# Reading a Mixed Surface: A Nanobody Against a YlxP-like Protein

The chemical problem here is variety in a small space. The target site sets greasy side chains beside acids and bases, so a binder has to bury nonpolar surface in one place and satisfy charge a few ångströms away. A side chain that suits one patch may be a poor guest in the next.

The target is the YlxP-like protein from *Listeria kieliensis*, and the binder is a nanobody, a single antibody domain that reaches out with three loops, CDR1 to CDR3. All structures and binding changes described here are computed predictions; none has been measured. Residues are numbered sequentially along each chain shown, not by an antibody scheme.

Target sequence: MIIRAVAAEWIIHDAMNLKEKRSVLKRVLTRTRQKYNVSIAETAFKEKWQRTEVSFAVVSDTRVQCEKETEQVLSFLDSFPEWERIKTEADWV

Starting binder sequence: QVQLVETGGGLVQAGGSLRLSCAASGRTSNITSMAWFRQAPGTEREFVALILLDEDTFYADSVKGRFVISRDNDKNMAYLQMNSLKSEDTAIYYCGARQRGSGSYRRRTKSADYWGQGTQVTVSS

Folding the sequences together gives this model.
Amino acid sequence: MIIRAVAAEWIIHDAMNLKEKRSVLKRVLTRTRQKYNVSIAETAFKEKWQRTEVSFAVVSDTRVQCEKETEQVLSFLDSFPEWERIKTEADWV
Amino acid sequence: QVQLVETGGGLVQAGGSLRLSCAASGRTSNITSMAWFRQAPGTEREFVALILLDEDTFYADSVKGRFVISRDNDKNMAYLQMNSLKSEDTAIYYCGARQRGSGSYRRRTKSADYWGQGTQVTVSS
Repeated sequence: MIIRAVAAEWIIHDAMNLKEKRSVLKRVLTRTRQKYNVSIAETAFKEKWQRTEVSFAVVSDTRVQCEKETEQVLSFLDSFPEWERIKTEADWV
Repeated sequence: QVQLVETGGGLVQAGGSLRLSCAASGRTSNITSMAWFRQAPGTEREFVALILLDEDTFYADSVKGRFVISRDNDKNMAYLQMNSLKSEDTAIYYCGARQRGSGSYRRRTKSADYWGQGTQVTVSS
């Protein structure tokens, strides 16, 4: 059993209040959960209007497969035009 | 449309300080962030500092602890206080701004929807 944990920080450029940020987050997290078998959530900066940290975990039977699935999830998250990734930290659990 | 004008550049000795100003005019009501970039001869433009609407800030590692970005939303101004200047800080400094709805699909911290003309900063040793 191999688990990779990822924490990424994002800027939501057009959000002008918490409600607009939460709308973006809800859509992104919902679509990610629908497409990938990952545990994913906002893990920091919940009070900031234009900043967030989103973390997820990938489980597989090999490190190579975990890294492949991690890249697929990050690429999908990066595909949302409403936000931009500015920092990524990944670790083995 | 937004116009940006930088001021405050000049010649300064190493270890000195300068304060850059960026004035935004035109349709400024939906500016969501302002930033400073710089470009030295023979290099690509590089990110220096970003300030968000709620005044959260980001800095390039090369300037962290020496430069301070700030903004005055009522005056549509951004400022860059540059302290402990080094010769490698010599560059043309550009102000950038992002506007809601104008650049929402341009997902780059290293870019902006609007640019100023730039101001030269020269640090002599």

On the target, Ile11 and Ile86 offer strand surface, Met16 and Trp49 offer greasy loop surface, and Asp14, Glu20, Glu84, Lys48 and Arg51 bring charge. Each round swaps one or two binder residues in the template, our best design so far.

## p.Thr32Lys

We begin in CDR1. The binder's Thr32 touches target Met16, its side chain hydrogen-bonds to the backbone of His13, and its own backbone hydrogen-bonds to Gln50. It is p.Thr32Lys that is being evaluated, and the resulting binder is predicted to be much looser than the template, which stays unchanged. The model doesn't settle on a position for Lys32, so its contacts can't be read. A plausible reason is size and charge: lysine is far bulkier than threonine in a spot that threonine fills neatly.

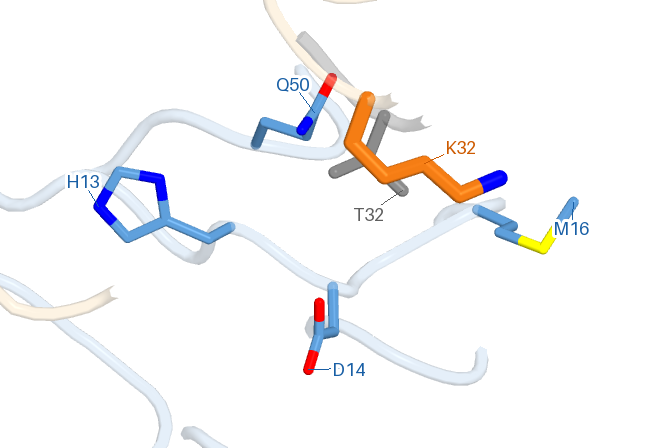
Close-up of p.Thr32Lys, with the old side chain in gray, the new one in orange, and target residues His13, Asp14, Met16 and Gln50 in blue. Here and below, any dashes link polar atoms that lie close in one sampled model; a bond that most other predictions lack is treated as absent in the text.

## p.Phe58Tyr/p.Arg100Phe

Two swaps arrive together. In CDR2, Phe58 lies against target Ile11, Arg51 and Ile86. In CDR3, Arg100 contacts Asp14 and Met16 and forms a salt bridge with Glu20. What is modeled in this case is p.Phe58Tyr/p.Arg100Phe, and it appears to impair predicted binding, so the template stands. Neither new side chain is placed with confidence. Tyrosine brings a polar hydroxyl towards a largely greasy patch, and phenylalanine brings a nonpolar ring towards acids; either could contribute, and this round can't separate them.

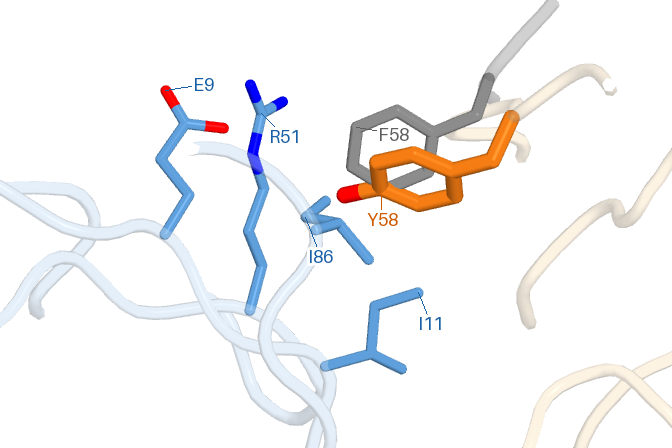
Close-up of p.Phe58Tyr, with target residues Glu9, Ile11, Arg51 and Ile86.

## p.Arg98Tyr

Staying in CDR3, we turn to Arg98, which rests against target His13. If we introduce p.Arg98Tyr, what we will see is much looser binding, according to the prediction, and the template is kept. The position of Tyr98 is uncertain. The swap removes a positive charge from a neighborhood that includes acidic Asp14, which may matter, but the contacts alone don't explain so large a loss.

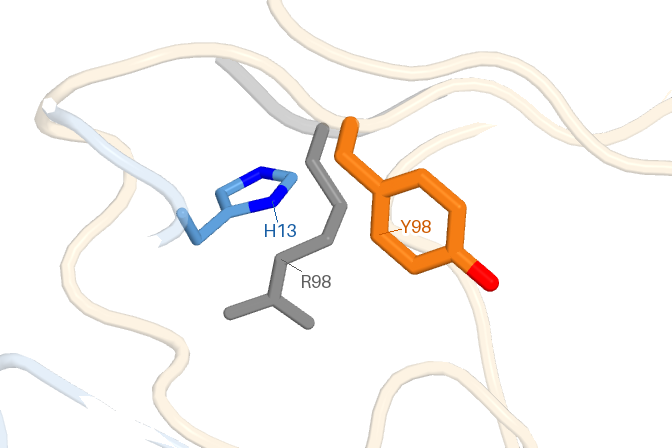
Close-up of p.Arg98Tyr, with target residue His13.

## p.Leu53Glu

Back in CDR2, Leu53 nestles among target Met16, Trp49 and Gln50, while its backbone hydrogen-bonds to Gln50. What p.Leu53Glu does, basically, is reduce predicted binding, and we carry the same template forward. The model gives no dependable placement for Glu53. The likely reason is polarity: a charged side chain is a poor replacement for leucine beside methionine and tryptophan.

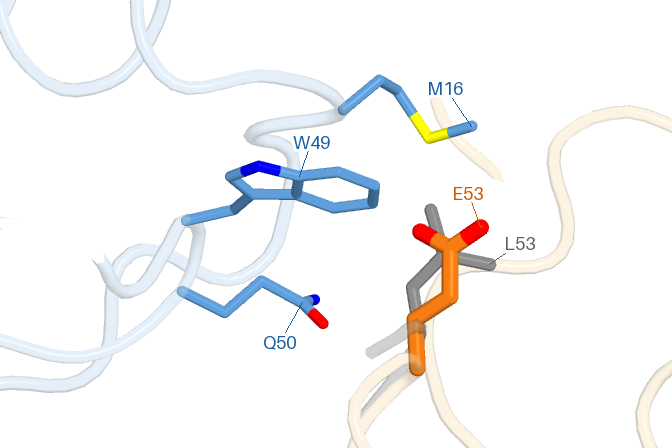
Close-up of p.Leu53Glu, with target residues Met16, Trp49 and Gln50.

## p.Arg108Ile

Late in CDR3, Arg108 contributes a backbone hydrogen bond to target Glu84, with no steady contact from its side chain. With p.Arg108Ile, the overall complex seems more tightly bound in the prediction, and this design becomes the template. Ile108 keeps the backbone hydrogen bond and adds side-chain contact with Ile11 and Glu84. The probable gain is nonpolar: isoleucine can cover target Ile11, a natural partner for it.

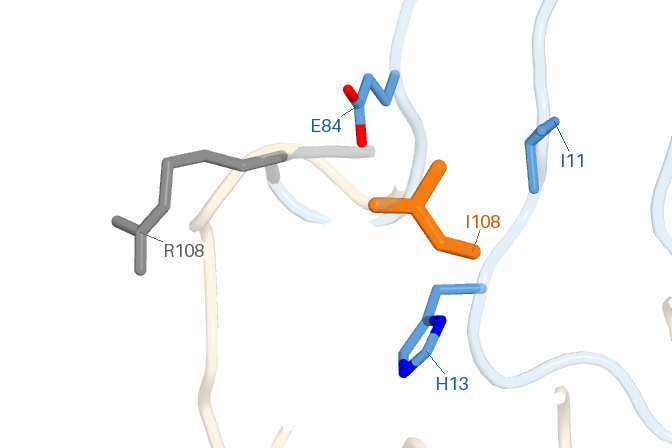
Close-up of p.Arg108Ile, with target residues Ile11, His13 and Glu84.

## p.Thr32Ser/p.Tyr105Glu

The next pair joins CDR1 to CDR3. Thr32 has the contacts we met in the first round, and Tyr105 leans on target Pro81. Here p.Thr32Ser/p.Tyr105Glu lowers predicted binding, and the Ile108 template remains. Ser32 retains both hydrogen bonds but loses contact with Met16. Glu105 finds no lasting partner, although binder Arg98 gains a salt bridge with Asp14. Lost nonpolar contact at both positions is a reasonable explanation, but the blame can't be divided.

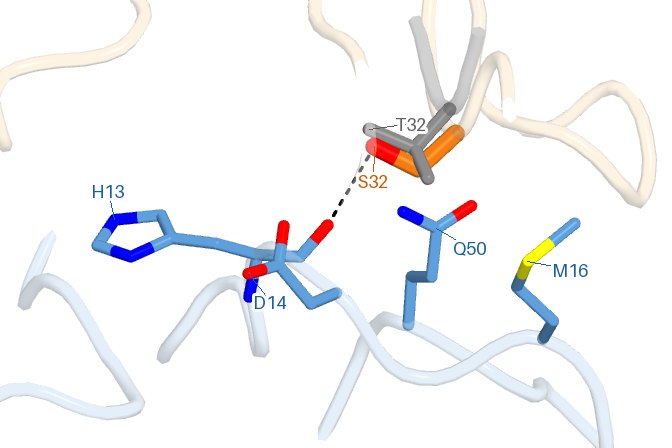
Close-up of p.Thr32Ser, with target residues His13, Asp14, Met16 and Gln50.

## p.Arg100Phe

Now Arg100 is swapped by itself. It still contacts target Asp14 and Met16 and pairs with Glu20. It is p.Arg100Phe that is being evaluated, and the resulting binder is predicted to be looser than the template, which we keep. Phe100 touches Asp14, Met16 and Glu20, but without the salt bridge. Elsewhere, Tyr105 gains contact with Glu82 and Thr109 a hydrogen bond to Glu84, while Asp54 loses contact with Trp49 and Gly101 its backbone hydrogen bond to Asp14. A nonpolar ring beside two acids is probably a poor match.

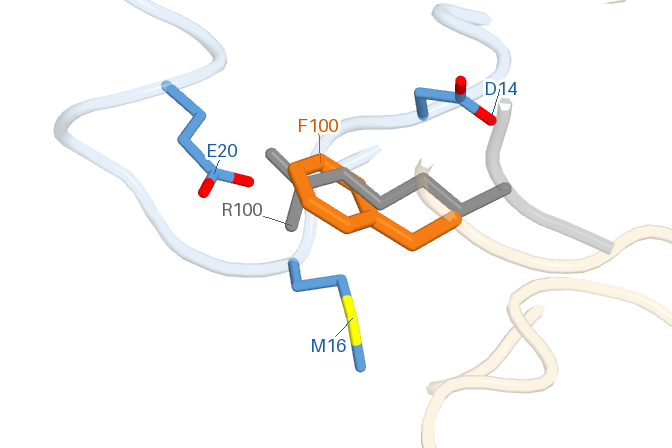
Close-up of p.Arg100Phe, with target residues Asp14, Met16 and Glu20.

## p.Leu53Glu/p.Arg100Pro

Two familiar positions change at once. Leu53 covers Met16 and Trp49 and hydrogen-bonds through its backbone to Gln50; Arg100 has the same contacts as before. What is modeled in this case is p.Leu53Glu/p.Arg100Pro, and it appears to impair predicted binding, leaving the template in place. Glu53 keeps only the backbone hydrogen bond, and Pro100 touches only Asp14. Thr32 and Arg98 pick up new contacts with Asp14, but Asp54, Asp56 and Gly101 each lose one with the target. Lost greasy contact at 53 and lost charge at 100 may both count; the pair doesn't tell us how much.

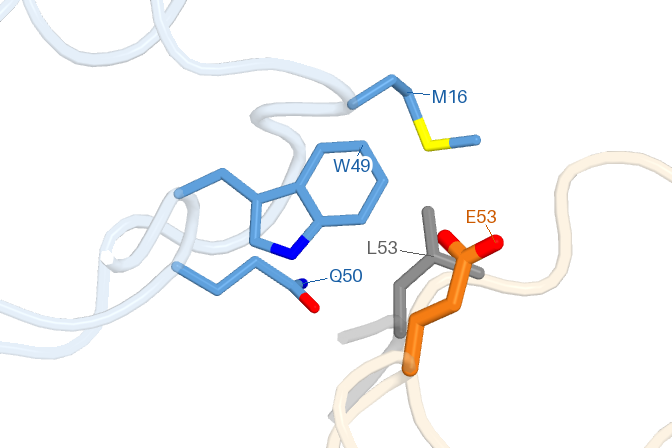
Close-up of p.Leu53Glu, with target residues Met16, Trp49 and Gln50.

## p.Arg107Asn

Next door to Ile108, Arg107 lies along target Glu84 and forms a salt bridge with it. If we introduce p.Arg107Asn, what we will see is steady binding, as far as the model can tell, and the template isn't replaced. Asn107 gives up the salt bridge but gains a backbone hydrogen bond to the same Glu84. Perhaps one polar contact makes up for the other.

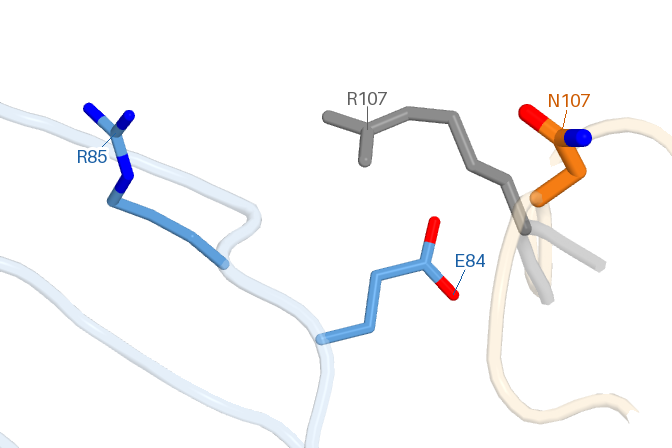
Close-up of p.Arg107Asn, with target residues Glu84 and Arg85.

## p.Thr32Ile

We return to Thr32, with its side-chain hydrogen bond to the backbone of His13, its backbone hydrogen bond to Gln50, and its contact with Met16. What p.Thr32Ile does, basically, is reduce predicted binding, so the template holds. Ile32 stays against Met16 but loses both hydrogen bonds, while Asp56 gains contact with Arg51. The inference is that grease alone isn't enough here: isoleucine has no polar group to replace threonine's hydroxyl.

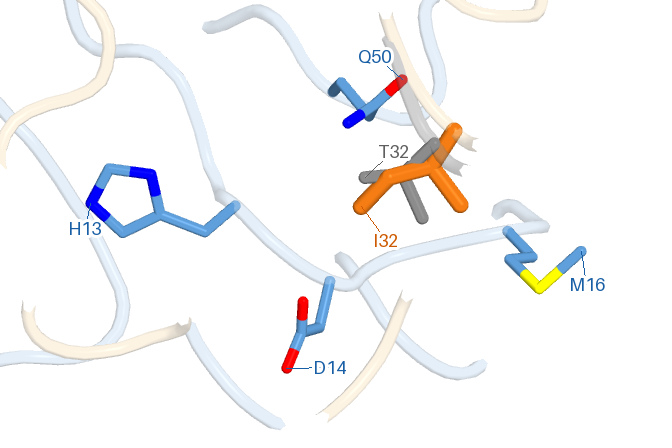
Close-up of p.Thr32Ile, with target residues His13, Asp14, Met16 and Gln50.

## p.Asp54Gln

In CDR2, Asp54 touches target Trp49, and its side chain hydrogen-bonds to that residue's backbone. With p.Asp54Gln, the overall complex seems much more tightly bound in the prediction, and Gln54 enters the template. The new side chain keeps the hydrogen bond and extends its contact to Lys48. Nearby, Leu53 gains contact with Gln50, and Asp56 with Arg51. Glutamine is longer than aspartate and still polar, which probably lets it cover more surface without giving up the hydrogen bond.

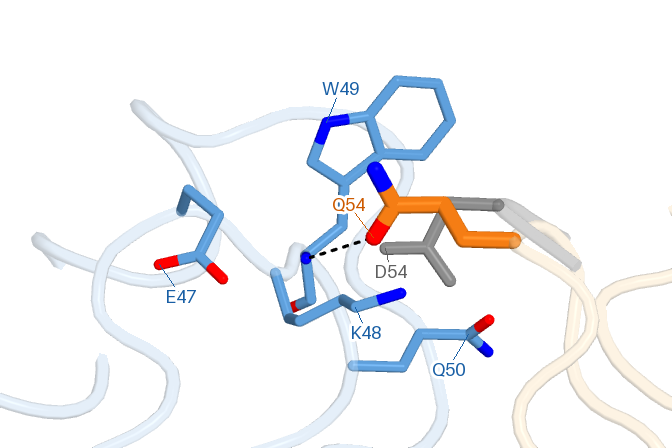
Close-up of p.Asp54Gln, with target residues Glu47, Lys48, Trp49 and Gln50.

## p.Tyr105Asn/p.Arg106Tyr

Two neighbors in CDR3 change together. Tyr105 sits against target Pro81; Arg106 has no lasting contact. Here p.Tyr105Asn/p.Arg106Tyr raises predicted binding, and both swaps join the template. Yet Asn105 only grazes Pro81, and Tyr106 makes just a glancing contact with His13. Thr32 gains contact and a hydrogen bond with Asp14, while Ile108 loses contact with Glu84. These small changes don't clearly explain the gain, and neither swap can claim it alone.

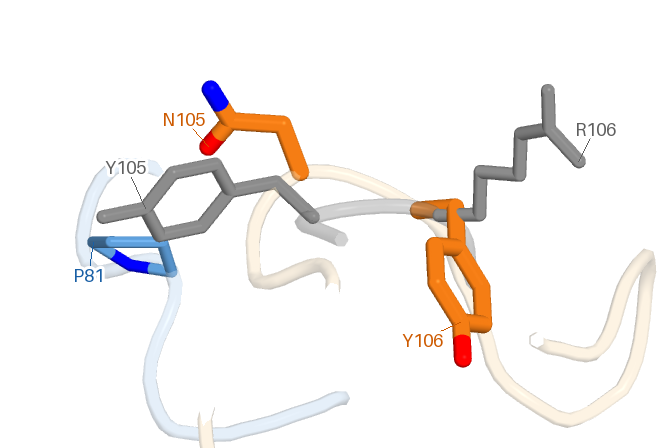
Close-up of p.Tyr105Asn/p.Arg106Tyr, with target residue Pro81.

## p.Gln54Asp

This round puts aspartate back at 54 in the newer template, where Gln54 covers Lys48 and Trp49 and hydrogen-bonds to the Trp49 backbone. It is p.Gln54Asp that is being evaluated, and the resulting binder is predicted to be looser than the template, so Gln54 stays. Asp54 has only slight contact with Lys48, Trp49 and Gln50, and the hydrogen bond is gone. Its shorter side chain is the likely reason.

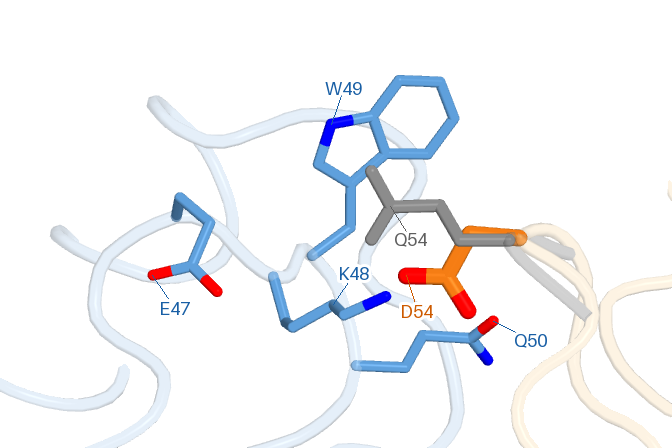
Close-up of p.Gln54Asp, with target residues Glu47, Lys48, Trp49 and Gln50.

## p.Gln54Asp/p.Ile108Arg

The same swap at 54 now comes with one at 108, where Ile108 covers Ile11 and His13 and its backbone hydrogen-bonds to Glu84. What is modeled in this case is p.Gln54Asp/p.Ile108Arg, and it appears to impair predicted binding severely; the template survives. Asp54 again makes only weak contact. Arg108 lies against Glu84 but loses the other contacts, including the backbone hydrogen bond. Since Asp54 alone costs less, Arg108 probably adds to the damage, perhaps by uncovering Ile11.

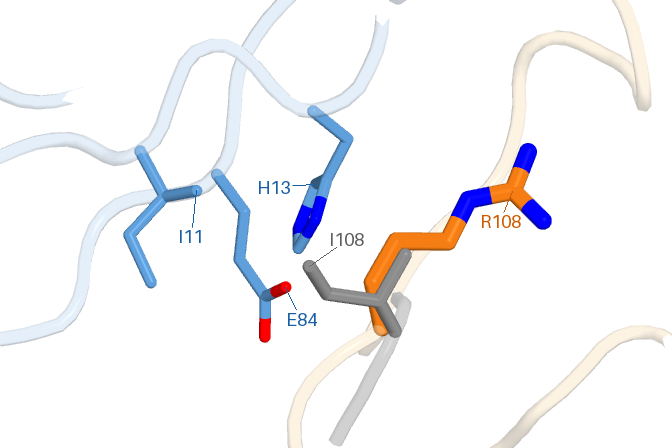
Close-up of p.Ile108Arg, with target residues Ile11, His13 and Glu84.

## p.Ser104Thr

Ser104, in CDR3, has no steady contact with the target. If we introduce p.Ser104Thr, what we will see is steady binding, by the model's estimate, and the template is unchanged. Thr104 makes no lasting contact either, so an extra methyl group here probably has little to act on.

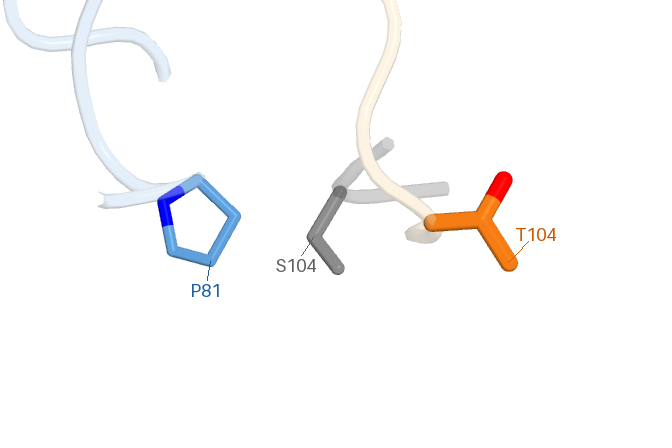
Close-up of p.Ser104Thr, with target residue Pro81.

## p.Arg100Glu

Finally, Arg100 again: it touches Asp14 and Met16 and pairs with Glu20. What p.Arg100Glu does, basically, is leave predicted binding about as it was, and the template is retained. Glu100 still touches Asp14 and Met16, but the salt bridge is lost. With acids nearby, we might expect a penalty for reversing the charge; the contacts don't explain its absence.

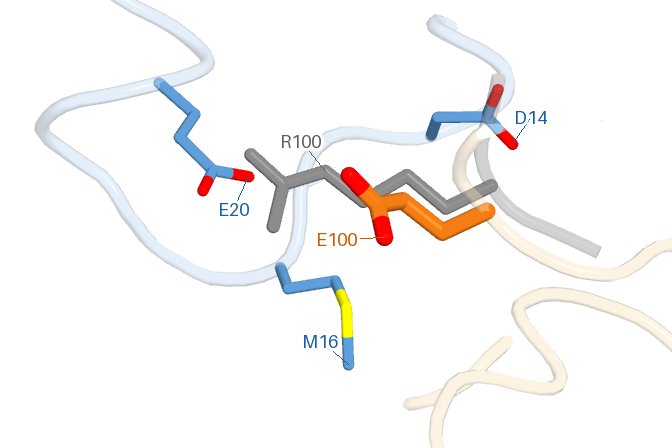
Close-up of p.Arg100Glu, with target residues Asp14, Met16 and Glu20.

## The design that stands

The overall best is the template set by p.Tyr105Asn/p.Arg106Tyr, which also carries p.Arg108Ile and p.Asp54Gln. It is predicted to bind much more tightly than the starting nanobody.

Final binder sequence: QVQLVETGGGLVQAGGSLRLSCAASGRTSNITSMAWFRQAPGTEREFVALILLQEDTFYADSVKGRFVISRDNDKNMAYLQMNSLKSEDTAIYYCGARQRGSGSNYRITKSADYWGQGTQVTVSS

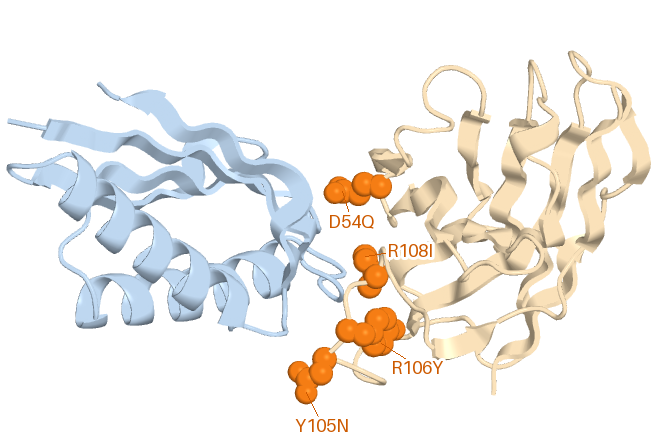
The whole final complex, with the target in pale blue, the binder in pale orange, and side chains that differ from the start as orange spheres.

## What this target wants from a binder

The predictions favor a greasy side chain at binder position 53, where leucine meets Met16, Trp49 and Gln50, and glutamate is costly. At 108 they favor isoleucine over arginine, covering Ile11. Phe58 suits the Ile11 and Ile86 patch, though tyrosine there was tried only alongside another swap.

Position 32 favors threonine, small enough to fit, with a hydroxyl for His13 and a methyl for Met16. Lysine and isoleucine both fare worse; serine does too, but only in a pair. Position 54 favors glutamine, long and polar, over aspartate, in both directions of the swap.

Among the charged positions, Arg98 is worth keeping over tyrosine. Position 100 tolerates arginine or glutamate, so its salt bridge isn't a proven need, but phenylalanine is disfavored. Position 107 accepts arginine or asparagine opposite Glu84. Asn105 and Tyr106 are favored as a pair, for reasons that remain unclear, and 104 seems indifferent to a small change.

What to avoid, then, is charge in the greasy pocket around 53, bulk at 32, and a short side chain at 54.